# Mutating an antibody Fv against RcsF

The target is the Rcs stress response system protein RcsF from Motilimonas, possibly a single domain of it. The binder is an antibody Fv with a heavy chain (HC) and a light chain (LC). Nothing here has been assayed: every structure and every effect on binding is a model's prediction.

Target sequence: MRKTTLLSTCILVSFVSGCSNYRFHSNVDKENFEQYFKPSQVKVYEKAELAELNYIPLTTVEGSVCKQLEHEAKPTFADARTQARLAAADAGANGIIFSSCIETQDEVCIEATLCYGQAIKVAQ

Starting design: VH: EVKLVESGGGLVKPGGSLKLSCAASGFTISKYAMSWIRQTPEKRLEWVATINLPIDVIYYPDSVKGRFTISKDNARNTLYLQMSSLRSGDTALYYCTRSLTFMGFFLVWGQGTTVTVSS VL: DVLMTQTPLSLPVSLGDQASISCRSSQSLLYSNGNTNFEWYLQKPGQSPKLLIYKVSNRLSGVPDRFSGSGSGTDFTLKISRVEAEDLGVYYCFQYLNNQATFGSGTKLEIK

Computed backbone of the complex, before any changes:
Amino acid sequence: MRKTTLLSTCILVSFVSGCSNYRFHSNVDKENFEQYFKPSQVKVYEKAELAELNYIPLTTVEGSVCKQLEHEAKPTFADARTQARLAAADAGANGIIFSSCIETQDEVCIEATLCYGQAIKVAQ
Amino acid sequence: EVKLVESGGGLVKPGGSLKLSCAASGFTISKYAMSWIRQTPEKRLEWVATINLPIDVIYYPDSVKGRFTISKDNARNTLYLQMSSLRSGDTALYYCTRSLTFMGFFLVWGQGTTVTVSS
Amino acid sequence: DVLMTQTPLSLPVSLGDQASISCRSSQSLLYSNGNTNFEWYLQKPGQSPKLLIYKVSNRLSGVPDRFSGSGSGTDFTLKISRVEAEDLGVYYCFQYLNNQATFGSGTKLEIK
């Protein structure tokens, strides 16, 4: 009875409140959560969308991804764009206009992708 | 071989002007960020200018802003630093450097060229 | 402006000693992508500066494993586990934040 009741109660509590509370307590504090989700706070705009919006240009931002070892994943432009959105968020932006991405390399990064954008703040 | 060679240093009076050059070989400057970094007689290192060539974005510290201009000639694979309104505090060995991103990670340095500002 | 304070300014050692160089920034260097644009450079006598350590703790290829970098936020350390004669020179810390860069004042490593 006691162990059977515990099993049934755990299932119900886990699906409604216990699992949610457990994950939040053990995995994330507020500062880490904000860092993890910062790219989603920055919307990608096309120039045409901005023609009817009020916005302020803030600064140019750069996102980069570096492959140092042959077994590492190939850098993508998508990953570099995610890094640029993070940089825009750090600059106080809620939007970004991407201009270009390039593939490059140096003595440490055997493959790298870089994406550039204009960090902007769009009114309301 | 990846190499940077600076030139154009010399003796100049306060208020004068001087143009430094940095010839790059073994790579194309247009894919990188290029910087000028100077070393004072006291052995302090000071960042002076950066151009991110893929997007032509330029940064200066306040100490040289308005007096120094970084530029490039892609056909000659050469970086320049035009200096004007020179002061005694600008006396230094001027290095040209290459990095992948906006700033830092200076993997390639030249030998430097000396600028002396003295009356 | 980010101020970079290095200590000590001069560090005399015997060969084989451990050396430790400290660098403190006037503000946190942590970026939201988890990176810290903090580096260590060595300038040997008669040479241009050379990168040793990037992003706090990553040794550049060819840098001996007796060099190690550590730290976070505002406090950073370079350690040399067993000093050799070719390690002599001036060590500089470096930071990049908000489109501006600064070097520390330098630490001269010398044999006593």
């Amino acid at each position: 009875m006691r162990k059977t009741t515990l099993l049934s109660t755990c299932i119900l509590v886990s699906f409604v409140s216990g699992c949610s509370n457990y994950r939040f307590h053990s995995n994330v504090d507020k500062e880490n959560f904000e860092q993890y989700f910062k790219p989603s706070q920055v919307k990608v705009y096309e120039k045409a969308e901005l023609a009817e919006l009020n916005y302020i240009p803030l600064t140019t931002v750069e996102g980069s991804v570096c492959k140092q070892l042959e077994h590492e994943a190939k850098p993508t432009f998508a990953d570099a764009r995610t890094q640029a959105r993070l940089a825009a968020a750090d600059a106080g932006a809620n939007g970004i206009i991407f201009s270009s991405c390039i593939e490059t390399q140096d003595e440490v990064c055997i493959e790298a992708t870089l994406c550039y954008g204009q960090a902007i703040k769009v009114a309301q | 071989e990846v190499k940077l060679v600076e030139s154009g240093g010399g003796l100049v009076k306060p208020g004068g002007s001087l143009k430094l050059s940095c010839a790059a070989s073994g790579f194309t400057i247009s894919k990188y960020a290029m910087s000028w970094i100077r070393q004072t007689p006291e052995k302090r290192l000071e960042w002076v200018a950066t151009i991110n060539l893929p997007i032509d974005v330029i940064y200066y510290p306040d100490s040289v802003k308005g007096r120094f201009t970084i530029s490039k000639d892609n056909a000659r694979n050469t970086l320049y630093l035009q200096m004007s309104s020179l002061r005694s505090g600008d006396t230094a060995l001027y290095y040209c450097t290459r990095s992948l991103t906006f700033m830092g990670f200076f993997l390639v340095w030249g030998q430097g060229t000396t600028v002396t500002v003295s009356s | 402006d980010v101020l970079m304070t290095q200590t000590p300014l001069s560090l005399p050692v015997s060969l084989g000693d451990q050396a430790s160089i400290s660098c403190r920034s006037s503000q946190s260097l942590l970026y939201s992508n988890g990176n810290t644009n903090f580096e260590w450079y060595l300038q040997k006598p008669g040479q241009s500066p050379k990168l040793l350590i990037y992003k706090v703790s990553n040794r550049l290829s060819g840098v001996p494993d007796r060099f190690s970098g550590s730290g976070s936020g505002t406090d950073f350390t370079l350690k040399i586990s067993r000093v050799e004669a070719e390690d002599l020179g001036v060590y500089y810390c470096f930071q990049y934040l908000n489109n501006q860069a600064t070097f520390g004042s330098g630490t001269k490593l010398e044999i006593k």

Numbering runs sequentially along each chain, with no antibody scheme. Residues marked HC or LC are the binder's, and unmarked ones are the target's.

At the start, CDR-H3 lies against Glu62 and the stretch from Thr104 to Cys109, where HC Arg98 forms a salt bridge with Glu107. HC Tyr32 hydrogen-bonds to the backbone of Gln105, and CDR-H2 rests on the strand residues Thr60, Ile102 and Tyr116. CDR-L1 reaches the helical residues Gln83 and Asp90, while LC Tyr54 hydrogen-bonds to Gln68. Each mutant is built on, and compared with, the best design so far, called the incumbent.

## The heavy chain at Glu62 and the acidic loop

The effect of glutamine in place of HC Phe102 is that predicted binding gets stronger. This CDR-H3 position keeps both its backbone hydrogen bond and its packing with Glu62, and HC Leu100 gains contact with Leu114. A polar amide may be a better neighbour for a carboxylate than a phenyl ring is. The mutant becomes the incumbent.

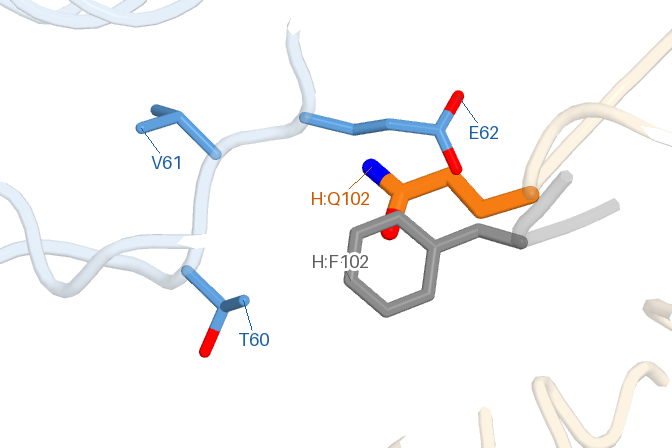
Glutamine in place of HC Phe102 near Thr60, Val61 and Glu62, with the old side chain gray, the new one orange and target residues blue. Here and below, any dashes link polar atoms that lie close in one sampled model; the text follows the consensus of the predictions, so the two can differ.

With asparagine in place of HC Tyr32, in CDR-H1, modelled binding drops sharply. Tyrosine hydrogen-bonds to the backbone of Gln105, and asparagine may be too short to do so. The mutant cannot be placed on the target with confidence, however, so its contacts are unknown. Tyrosine stays.

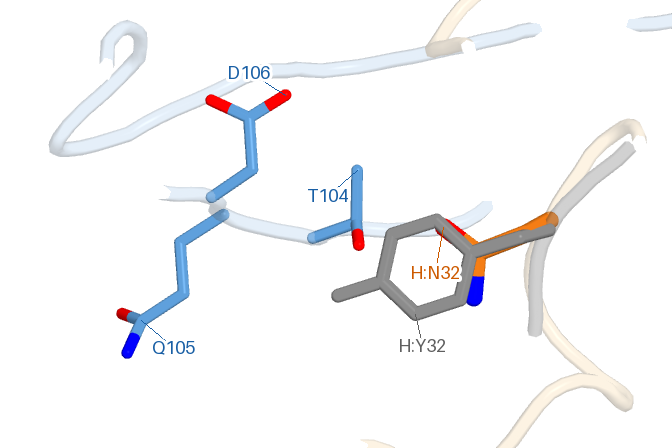
Asparagine in place of HC Tyr32, with Thr104, Gln105 and Asp106.

For isoleucine in place of HC Leu107, the predicted change in binding is about nil. Leucine in this CDR-H3 position touches Asp106 and Val108, isoleucine only Val108. Elsewhere, LC Lys55 and LC Arg59 gain hydrogen bonds and HC Leu100 loses Leu114, so gains and losses may cancel. The incumbent stands.

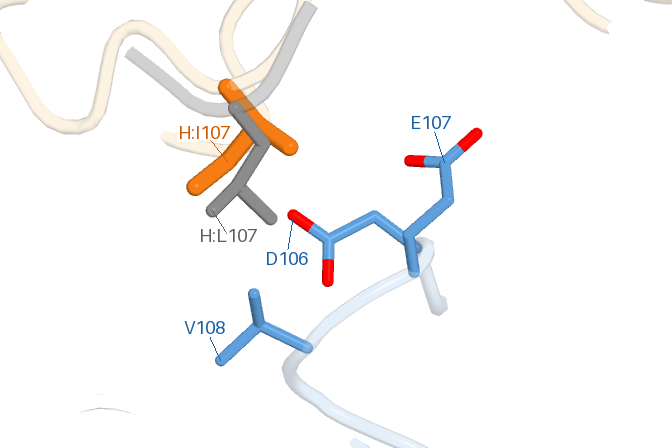
Isoleucine in place of HC Leu107, with Asp106, Glu107 and Val108.

Arginine in place of HC Phe105, also in CDR-H3, is expected to strengthen binding. It retains the ring's contact with Val108 and adds a salt bridge to Asp106. A long aliphatic stem with a positive tip plausibly suits a loop that mixes acidic and hydrophobic residues. Although HC Gln102 lets go of Glu62, HC Thr101 and HC Met103 now lean on it. This is the new incumbent.

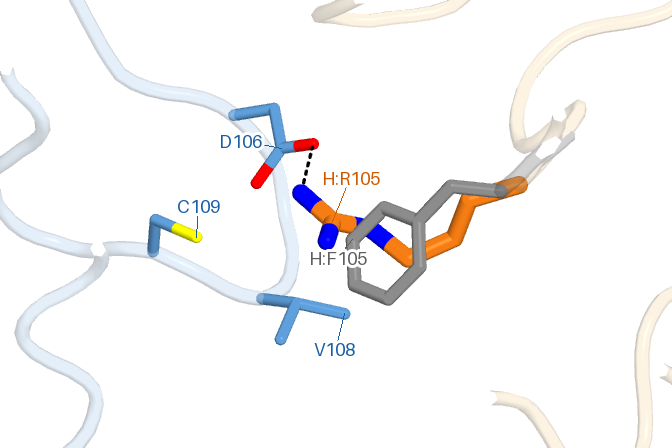
Arginine in place of HC Phe105, with Asp106, Val108 and Cys109.

With alanine in place of HC Leu107, binding falls in the model. Leucine in this incumbent spans Asp106, Glu107 and Val108, whereas alanine reaches only Glu107, and HC Asn52 loses a hydrogen bond to Glu62. A methyl group probably covers too little of the loop. The mutation is dropped.

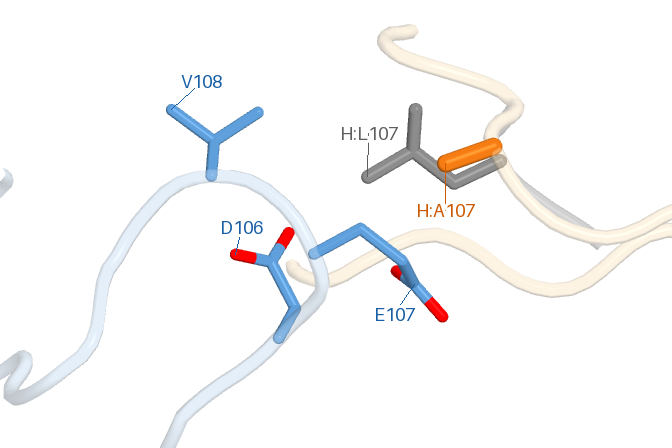
Alanine in place of HC Leu107, with Asp106, Glu107 and Val108.

## Both chains across the helix, strands and loops

For isoleucine in place of HC Leu107 together with arginine in place of LC Tyr31, the prediction is an increase in binding. In CDR-L1, tyrosine only grazes Asp90, while arginine lies against it and forms a salt bridge. Isoleucine touches just Glu107, HC Leu100 gains Ala112, and HC Gln102 recovers its backbone bond to Glu62. The new charge pair is a tempting explanation, since isoleucine alone was neutral earlier, but that was on a different background and the arginine is never tested alone. Both mutations enter the incumbent.

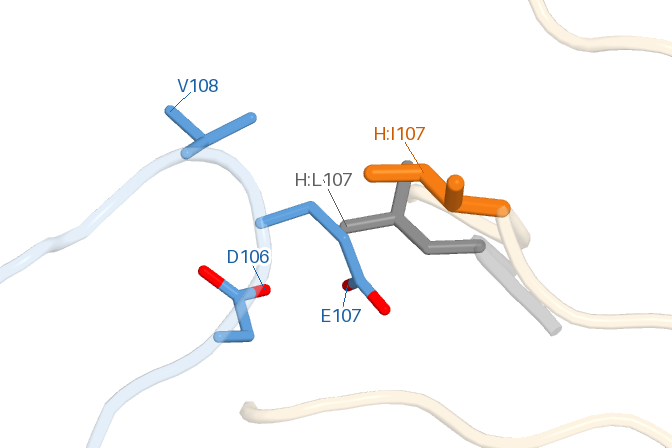
Isoleucine in place of HC Leu107 in the double mutant, with Asp106, Glu107 and Val108.

The result of leucine in place of HC Tyr59 plus histidine in place of HC Ile107 is that predicted binding gets much weaker. Leucine gives up the tyrosine's faint contact with Thr59 and Thr60, while histidine touches Val108 as well as Glu107. The Fv shifts on the target, breaking the contacts of HC Asn52 with Glu62, HC Pro54 with Tyr116 and HC Leu100 with Ala112. Either mutation could drive the shift, and neither is kept.

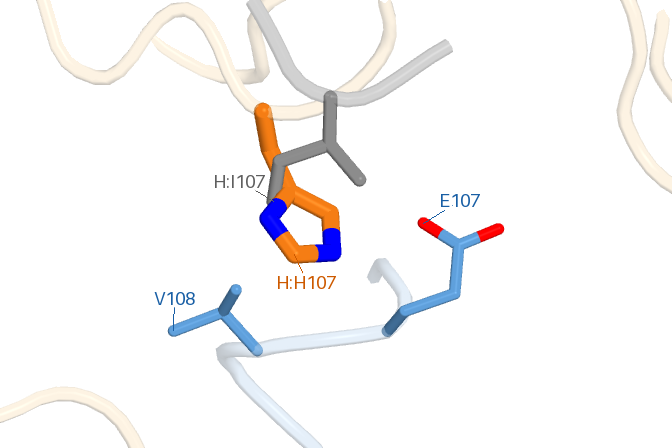
Histidine in place of HC Ile107, with Glu107 and Val108.

With arginine in place of HC Ile55 and aspartate in place of LC Tyr54, computed binding drops. The CDR-H2 isoleucine had rested on Tyr116, and the framework tyrosine had hydrogen-bonded to Gln68 and covered Val108. Neither replacement holds a steady contact, and new ones elsewhere, such as HC Leu53 on Tyr116, evidently do not compensate. Charges may fit these uncharged patches poorly, though the two effects cannot be separated. The incumbent stands.

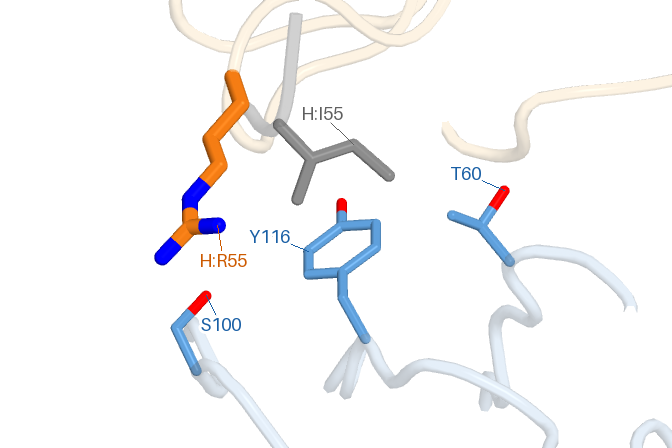
Arginine in place of HC Ile55, with Thr60, Ser100 and Tyr116.

For proline in place of HC Leu100, the forecast is a large decrease in binding. This CDR-H3 leucine nestles among Thr104, Gln105, Asp106, Cys109, Ala112 and Leu114, of which proline retains only Asp106. CDR-H2 also loses contacts with Glu62 and Tyr116. Proline probably leaves the site underfilled, and its constrained backbone may distort the loop. Leucine stays.

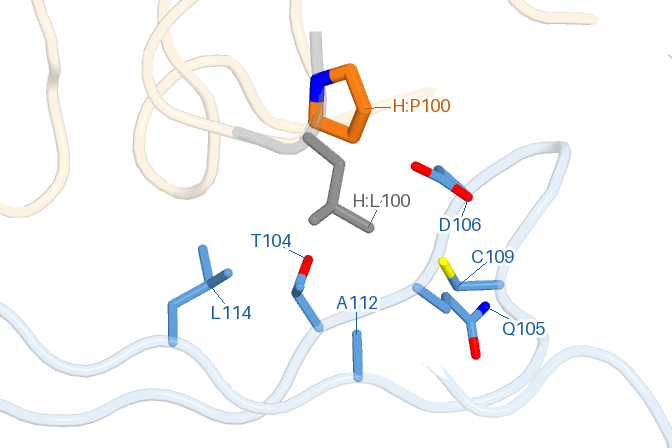
Proline in place of HC Leu100, with Thr104, Gln105, Asp106, Cys109, Ala112 and Leu114.

Lysine in place of HC Tyr32, combined with tryptophan in place of LC Tyr54, is expected to weaken binding. Lysine preserves the hydrogen bond to the Gln105 backbone. Tryptophan lies against Gln68 and Val108 but lacks the tyrosine's hydrogen bond to Gln68, and HC Leu100 slips off Ala112 and Leu114. Either mutation could be responsible, and both are discarded.

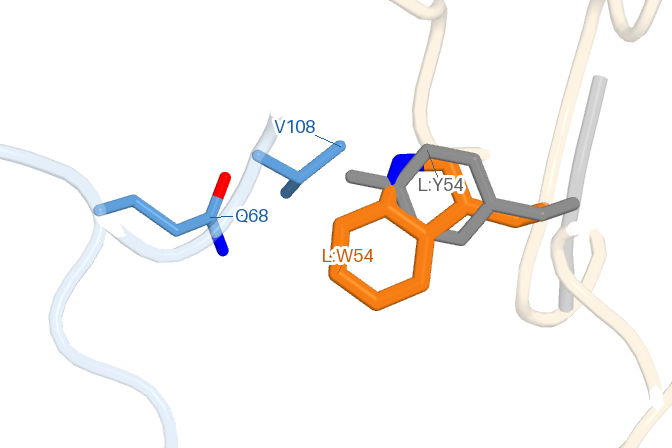
Tryptophan in place of LC Tyr54, with Gln68 and Val108.

## CDR-L1, CDR-H1 and the neighbourhood of Glu62

With valine in place of LC Leu30, modelled binding holds about steady. Leucine sits against Glu31 in a target helix, and the shorter valine just brushes it. This contact between a hydrocarbon and an acidic residue seems to contribute little. The incumbent is unchanged.

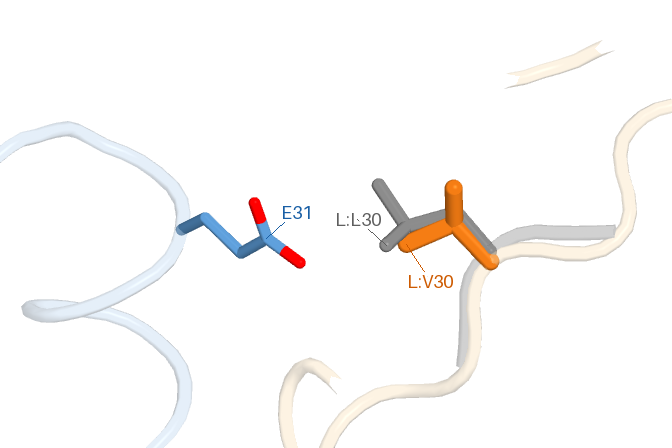
Valine in place of LC Leu30, with Glu31.

The predicted change for methionine in place of HC Tyr32 is a decrease in binding. Its side chain cannot donate the hydrogen bond to the Gln105 backbone and finds no lasting contact. HC Asn52 also loses its bond to Glu62, and a new one from LC Asn99 to the Thr60 backbone apparently falls short of making up the difference. The mutation is not kept.

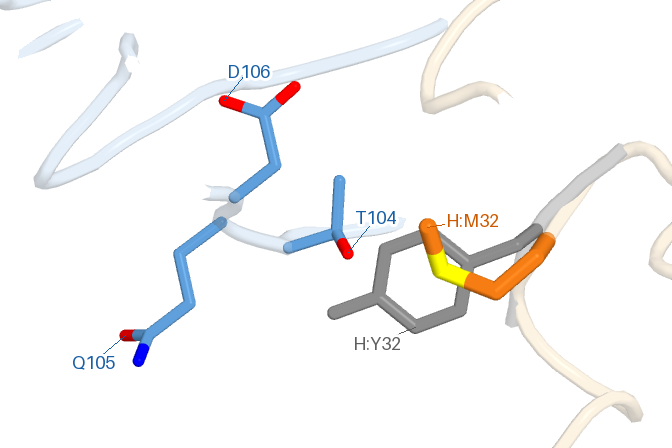
Methionine in place of HC Tyr32, with Thr104, Gln105 and Asp106.

Methionine in place of HC Gln102, with tyrosine in place of LC Asn37, is expected to leave binding neither stronger nor weaker. The bond from HC position 102 to Glu62 uses the binder's backbone and survives, and neither residue at LC position 37 steadily touches the target. HC Asn52 and LC Asn33 lose their hydrogen bonds to Glu62 and Gln83, and the contacts do not show why this costs so little. The incumbent stands.

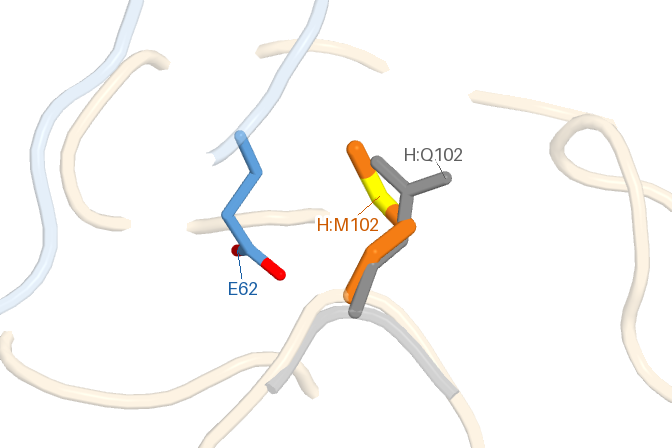
Methionine in place of HC Gln102, with Glu62.

With serine in place of HC Thr101, binding declines in the model. Threonine only skims Glu62, Ser64 and Leu114, whereas serine hydrogen-bonds to Glu62. Yet HC Asn52 loses its own bond to that glutamate, and HC Leu100 loses Ala112 and Leu114. The threonine methyl may help seat CDR-H3, which would matter more than the new bond. Threonine stays.

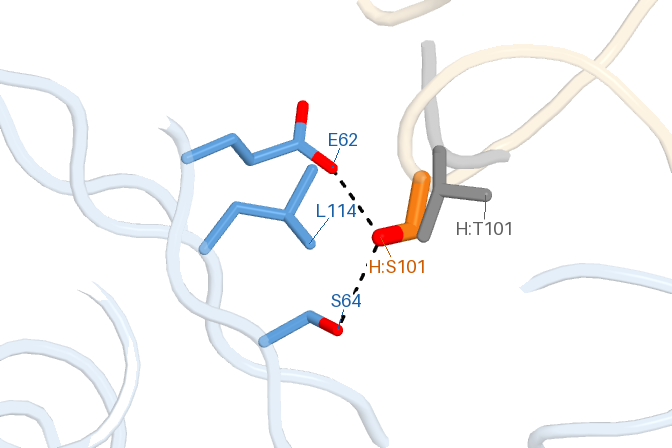
Serine in place of HC Thr101, with Glu62, Ser64 and Leu114.

For glutamine in place of HC Tyr32, the computed change is a steep fall in binding. Though a capable donor, glutamine misses the Gln105 backbone and makes no stable contact. HC Leu100 again loses Ala112 and Leu114, and HC Asn52 loses Glu62. Taken with the asparagine, lysine and methionine mutants, this suggests the site needs a donor with enough reach, perhaps best held by a rigid ring. The mutation is dropped.

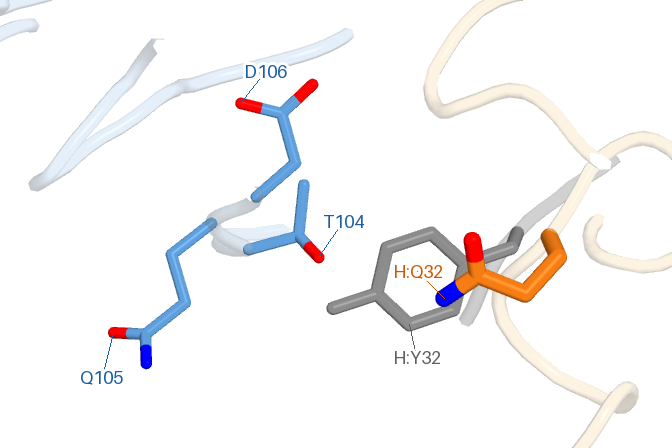
Glutamine in place of HC Tyr32, with Thr104, Gln105 and Asp106.

The effect of glycine in place of LC Ser32 is that predicted binding gets weaker. Serine touches Lys38 and hydrogen-bonds to both Lys38 and Asp90, while glycine keeps only the backbone bond to Asp90. HC Asn52 loses its Glu62 bond as well. The small hydroxyl appears useful between these oppositely charged helical residues, and serine is retained.

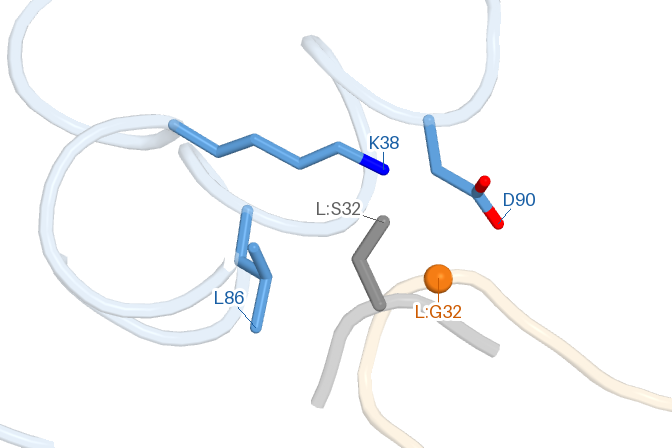
Glycine in place of LC Ser32, with Lys38, Leu86 and Asp90.

## The resulting interface

The best design carries HC Gln102, HC Arg105, HC Ile107 and LC Arg31. It is predicted to bind far better than the starting design, with a confidently modelled interface.

Final design: VH: EVKLVESGGGLVKPGGSLKLSCAASGFTISKYAMSWIRQTPEKRLEWVATINLPIDVIYYPDSVKGRFTISKDNARNTLYLQMSSLRSGDTALYYCTRSLTQMGRFIVWGQGTTVTVSS VL: DVLMTQTPLSLPVSLGDQASISCRSSQSLLRSNGNTNFEWYLQKPGQSPKLLIYKVSNRLSGVPDRFSGSGSGTDFTLKISRVEAEDLGVYYCFQYLNNQATFGSGTKLEIK

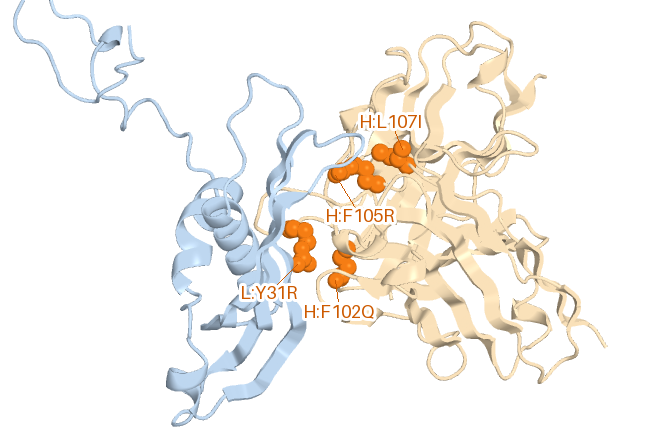
The whole final complex, with the target pale blue, the binder pale orange and side chains that differ from the start as orange spheres.

The predictions favor positive side chains facing the target's acidic residues: HC Arg105 at Asp106, along with the untested HC Arg98 at Glu107 and LC Arg31 at Asp90, whose contribution is not isolated. They also favor leucine at HC position 100, filling the site beside Cys109, Ala112 and Leu114, and tyrosine at HC position 32, reaching the Gln105 backbone.

Around these, the preferred residues are threonine at HC position 101, glutamine over phenylalanine at HC position 102, leucine or isoleucine at HC position 107, and serine at LC position 32. Evidence from double mutants, which is less certain, supports keeping HC Ile55 on Tyr116 and LC Tyr54 on Gln68 and Val108.

The predictions argue against replacing HC Tyr32, putting proline at HC position 100, trimming HC position 107 to alanine or LC Ser32 to glycine, and gaining a local contact at the expense of the packing around HC Leu100.